Client: The target is a DUF2004 domain-containing protein from a Verrucomicrobiaceae bacterium: MSRKKTEIIRKRTQTALDAIKSAHGTRGDEYGATLFVSHHLQEIPGEYWEEHCKTATPTPAQVLGLLELRSDFDDDDDDFSSFDFTLPGEATDYVLCVTINDDGEVEDISMES

The starting binder is a nanobody: QVQLQESGGGLVQPGGSLRLSCAASGFTFSRNIMRWYRQAPGEEREFVAFILLDGDTTNYADSVKGRFTISRDNGKNTLYLQMNSLKPEDTAVYFCVAGLGGGRRSWGQGTQVTVSS

Where do they meet?

Consultant: The structures are modeled, so read every effect on binding as a prediction rather than a measurement. Numbering is sequential along each chain, not an antibody scheme.

Binder F47, F50 and N59 gather around target Y31, while binder I33, L52 and L53 cover a patch around target Y94 and M111. Binder R35 and R105 form salt bridges with target E112. In CDR3, the backbones of G102 and G103 hydrogen-bond to target S82. Each trial modifies the template, meaning the best design so far.

Client: What does L52R+G99N do?

Consultant: Predicted affinity decreases sharply. Binder L52 originally rests against target H39, Y94 and M111, while G99 only grazes the target. The variant has no reliable pose, so its contacts are unknown. Burying a charge in that largely nonpolar patch is a plausible cost, but neither substitution is isolated.

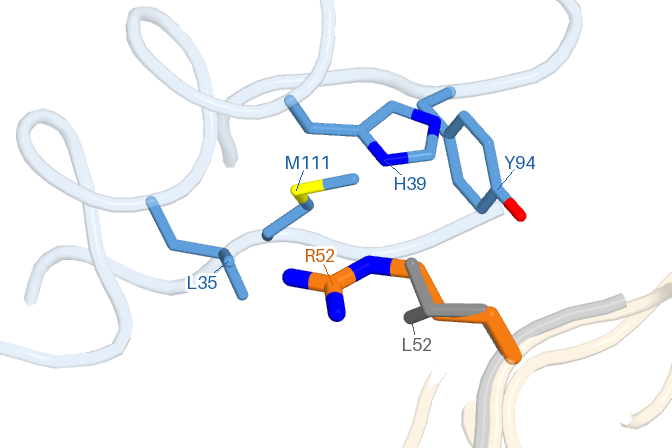
L52R is overlaid on the earlier pose, with the old side chain gray, the new one orange, and target L35, H39, Y94 and M111 blue. These views use one predicted model apiece and draw its polar contacts as dashes; only those that persist from model to model count as bonds in the text.

Client: And G99Y+G101L?

Consultant: Predicted binding is much weaker. Where the glycines hardly made contact, Y99 now meets target S110 and E112, and L101 meets target S113. However, binder R35 and R105 lose their salt bridges to target E112, with R105 turning to target D108. The added bulk seems to displace more valuable charge pairs.

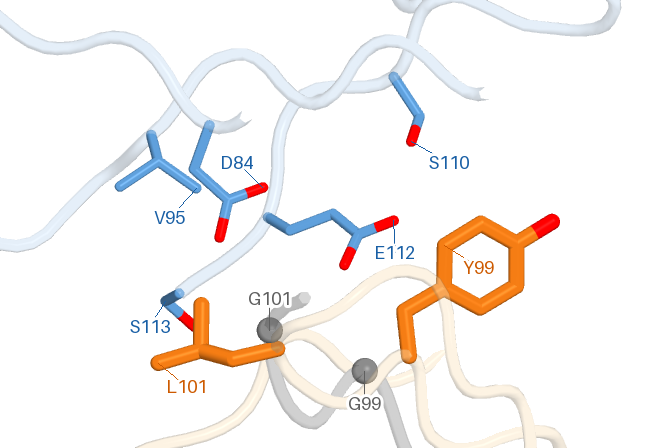
G99Y+G101L is shown with target D84, S110, E112 and S113.

Client: How does I33F+L52E fare?

Consultant: There is a large decrease in predicted affinity. Binder I33 and L52 both lie against target Y94 and M111 in the template, but the variant cannot be placed with confidence. A larger ring may crowd the patch, and a carboxylate may be costly to bury there.

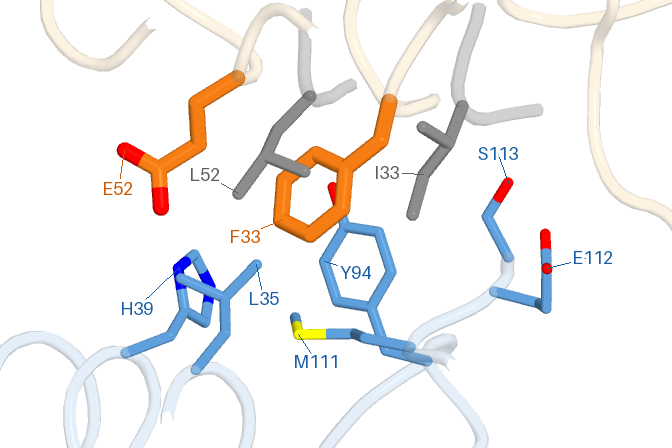
I33F+L52E is shown with target H39, Y94, M111 and E112.

Client: What about I33L+G103T?

Consultant: Predicted binding is weaker. Binder L33 keeps the backbone hydrogen bond to target S113 but loses isoleucine's packing, suggesting that the position of the branch matters. Binder T103 loses glycine's bond to target S82, and binder L52 slips off target M111. Either substitution could be responsible.

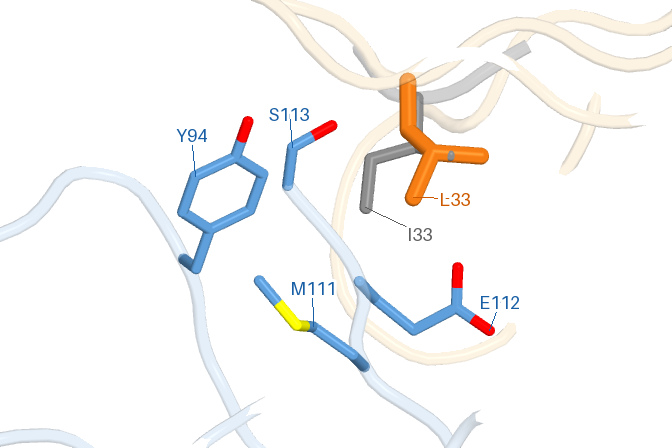
I33L is shown with target Y94, M111, E112 and S113.

Client: What happens with L100I?

Consultant: Predicted affinity increases, and this becomes the template. Binder L100 only brushes target S113, I100 has no lasting target contact, and binder G102 loses a backbone hydrogen bond to target D84. The contacts do not explain the gain, though a beta-branched residue might alter the shape of CDR3.

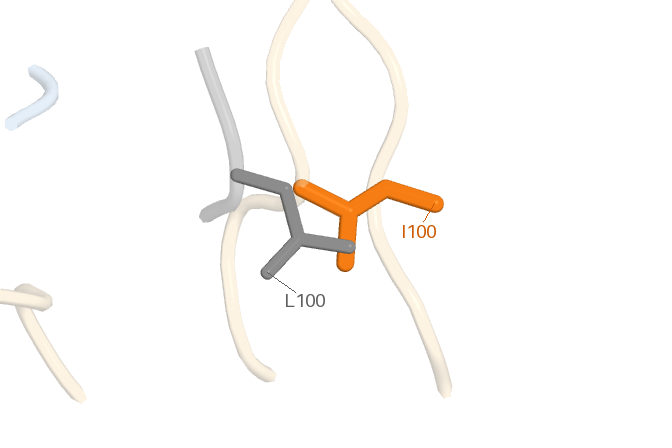
L100I is shown with no target residue close enough to draw.

Client: How about L52P+N59Y?

Consultant: Predicted binding becomes far weaker. Binder P52 still touches target Y94 but gives up leucine's contacts with target H39 and M111. Binder Y59 reaches target L35 and H39 instead of Y31, which also loses contact with binder F50. The new contacts apparently cannot make up for disturbing both patches.

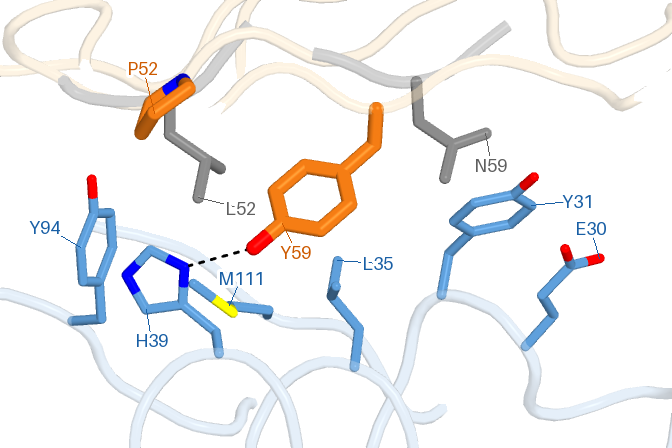
L52P+N59Y is shown with target Y31, L35, H39, Y94 and M111.

Client: What does I33L+R105K give?

Consultant: A steep decrease in predicted affinity. Binder L33 retains packing against target M111 but loses target Y94 and E112. Binder K105 keeps the salt bridge to target E112 and adds target D108. Lost packing is the more visible cause, although lysine may also be an imperfect replacement for arginine.

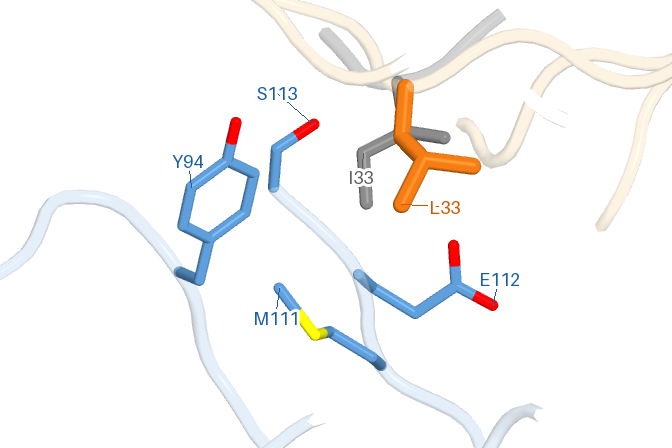
I33L is shown beside target Y94, M111, E112 and S113.

Client: And R31G+L53N?

Consultant: Predicted affinity decreases greatly. Both binder positions keep their backbone hydrogen bonds, and N53 still lies against target Y94, while hydrogen-bonding to target S113 where leucine packed. These modest shifts explain little; a more flexible CDR1 or the loss of leucine's nonpolar surface may matter.

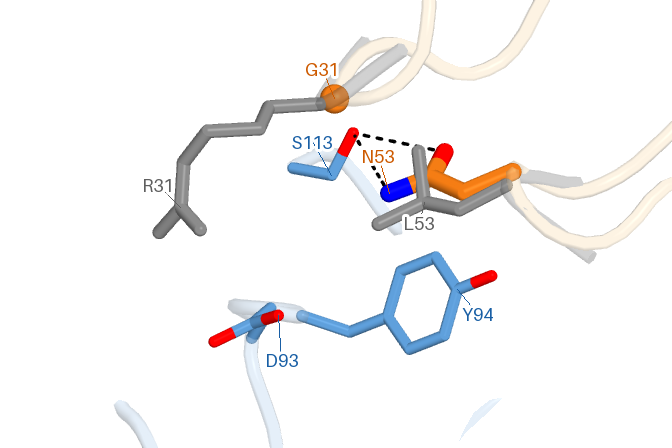
R31G+L53N is shown with target D93, Y94 and S113.

Client: What comes of L52V+L53V?

Consultant: Much weaker predicted binding. Together the binder's leucines span target H39, Y94, M111 and S113, whereas the valine variant has no dependable pose. Valine is also hydrophobic, so its shorter reach or different branching may be the problem.

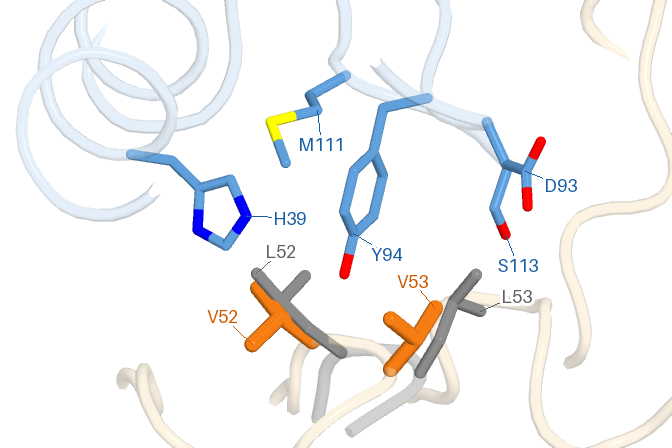
L52V+L53V is shown with target H39, Y94, M111 and S113.

Client: How does R31K+L53T compare?

Consultant: Predicted affinity decreases. Binder K31 preserves arginine's backbone hydrogen bond to target S113. Binder T53 adds a hydrogen bond to target Y94 but loses leucine's packing on target Y94 and S113. That suggests the tyrosine prefers nonpolar cover, though this trial does not separate the substitutions.

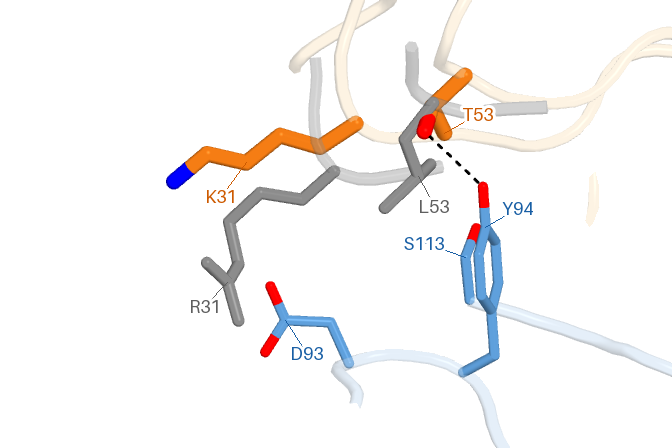
R31K+L53T is shown with target D93, Y94 and S113.

Client: What does G103L do alone?

Consultant: It makes predicted binding much weaker. The binder's backbone hydrogen bond to target S82 gives way to leucine packing against that residue. Glycine may permit a loop shape or close approach that leucine hinders in this template.

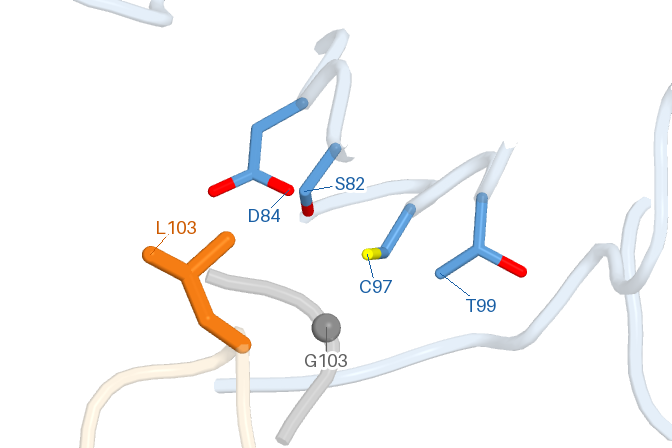
G103L is shown with target S82, D84, C97 and T99.

Client: And F50W+G103L?

Consultant: Predicted affinity decreases sharply. Binder W50 contacts target Y31 and L35 just as phenylalanine does, while binder L103 trades the bond to target S82 for packing against target T99. Since G103L alone already carries a large penalty, tryptophan's effect is unclear.

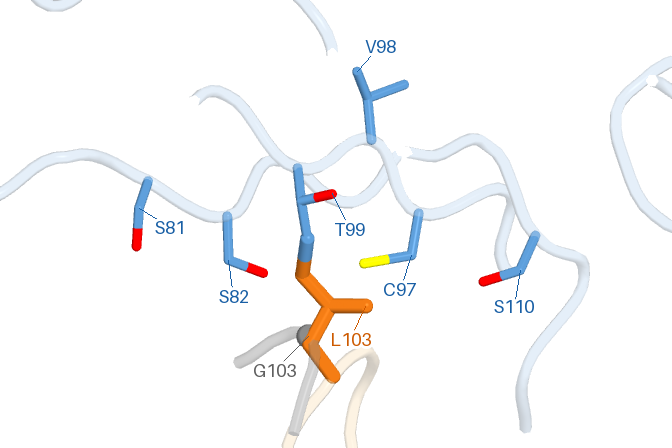
G103L is shown with target S82, C97, T99 and S110.

Client: What about R31K+N59P?

Consultant: Predicted binding is stronger, so both substitutions join L100I in the template. Binder K31 keeps its backbone bond to target S113 and gains a salt bridge with target D93. Binder P59 loses asparagine's hydrogen bond to target Y31 but stays against it, as proline often does with aromatic rings. Either could help, and the salt bridge is absent when R31K accompanies L53T.

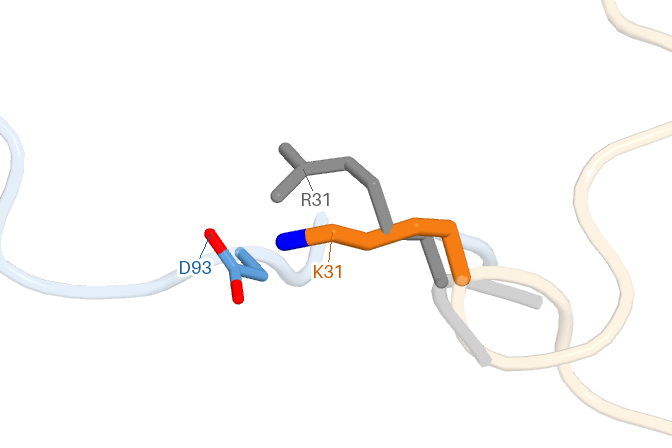
R31K is shown with target D93.

Client: How does G103L fare on this template?

Consultant: Predicted affinity decreases. Leucine again replaces the backbone hydrogen bond to target S82 with packing. Elsewhere, binder D54 comes close to target E43, which may add repulsion between negative charges.

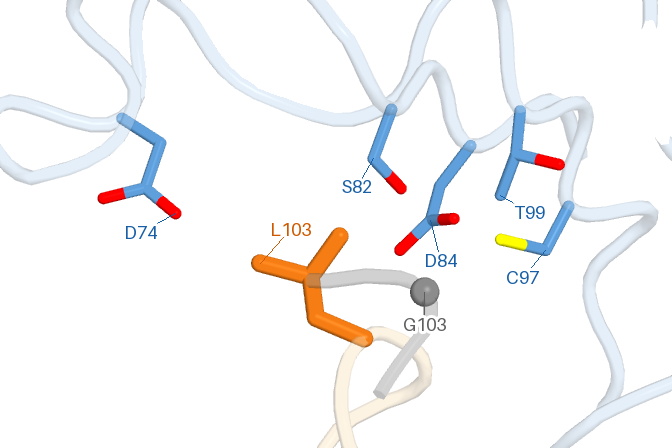
G103L is shown with target D74, S82, D84, C97 and T99.

Client: What is the effect of R105T?

Consultant: Predicted binding is weaker. Binder R105 pairs with target E112, whereas the short, neutral threonine makes no persistent target contact. Because this substitution comes alone, it supports a role for a long, positive side chain here.

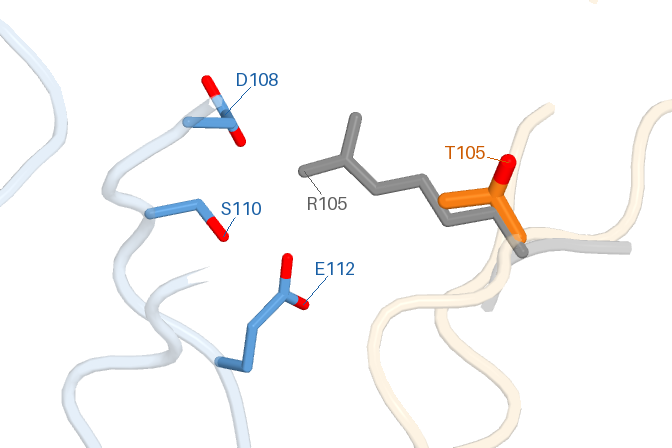
R105T is shown with target D108, S110 and E112.

Client: And N32S+G103L?

Consultant: Predicted affinity is essentially unchanged, and the template stays. Binder residue 32 only skims target S113 as either asparagine or serine. Binder L103 loses the bond to target S82 but now settles against target C97, T99 and E112. That packing, or an indirect benefit from serine, may offset leucine's earlier cost.

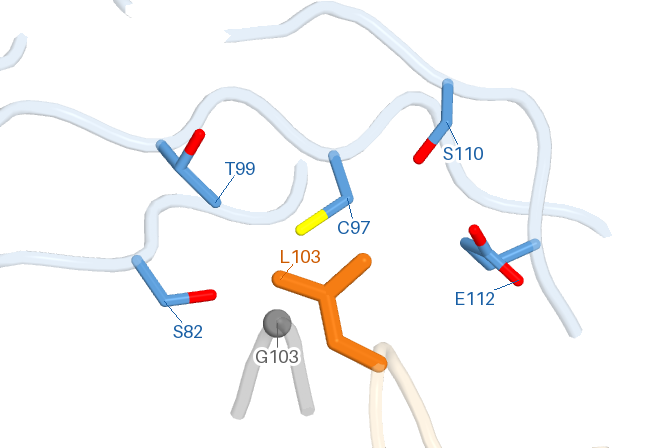
G103L is shown with target S82, C97, T99 and E112.

Client: What does N32S+P59R do?

Consultant: Predicted affinity increases, and both substitutions are kept. Binder S32 still hardly reaches target S113, and binder R59 takes over proline's packing against target Y31, a role suited to arginine's long chain and flat tip. Binder K31 gains packing against target D93. Yet binder L53 leaves target S113, binder G103 loses its bond to target S82, and binder D54 nears target E43. These mixed changes do not clearly explain the gain or credit either substitution.

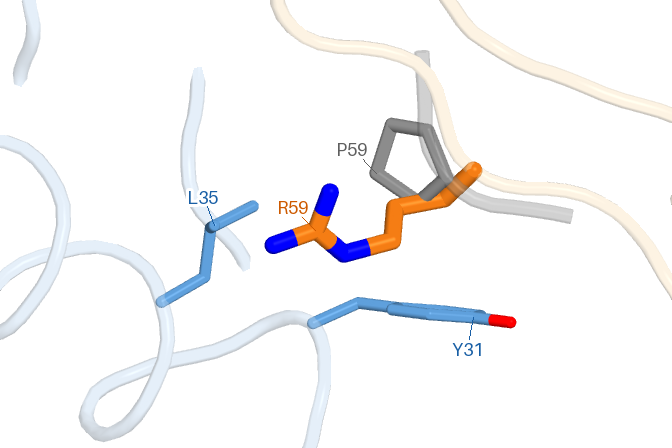
P59R is shown with target Y31 and L35.

Client: Which design is best overall?

Consultant: The one carrying R31K+N32S+N59R+L100I. Its predicted binding is much stronger than the starting design's, and its interface is modeled with confidence. Its sequence is: QVQLQESGGGLVQPGGSLRLSCAASGFTFSKSIMRWYRQAPGEEREFVAFILLDGDTTRYADSVKGRFTISRDNGKNTLYLQMNSLKPEDTAVYFCVAGIGGGRRSWGQGTQVTVSS

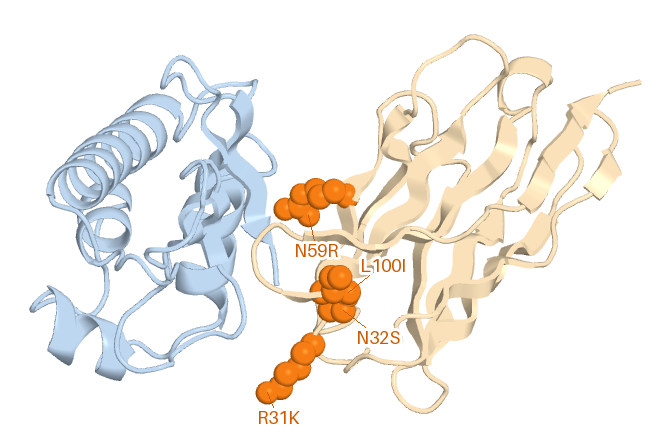
The final complex shows the target in pale blue and the binder in pale orange, with side chains that differ from the start as orange spheres.

Client: What does this target want from a binder?

Consultant: The predictions favor closely fitting aliphatic side chains over target Y94 and M111, supplied by binder I33, L52 and L53. Every trial replacing them weakens predicted binding, although none changes one alone. Around target Y31, the favored design has aromatics at binder positions 47 and 50, and a residue at 59 that stays against the ring, such as arginine or proline.

They also favor positive charge near the target's acids: binder R35 and R105 at target E112, and binder K31 beside target D93. Isoleucine at binder position 100 helps without steady contact, while the separate contribution of serine at 32 is unresolved.

On the binder, the predictions argue against charged or shorter residues at 52, polar ones at 53, and bulk at 99 and 101 that disrupts the salt bridges. Glycine remains the safer choice at 103, where leucine at best breaks even.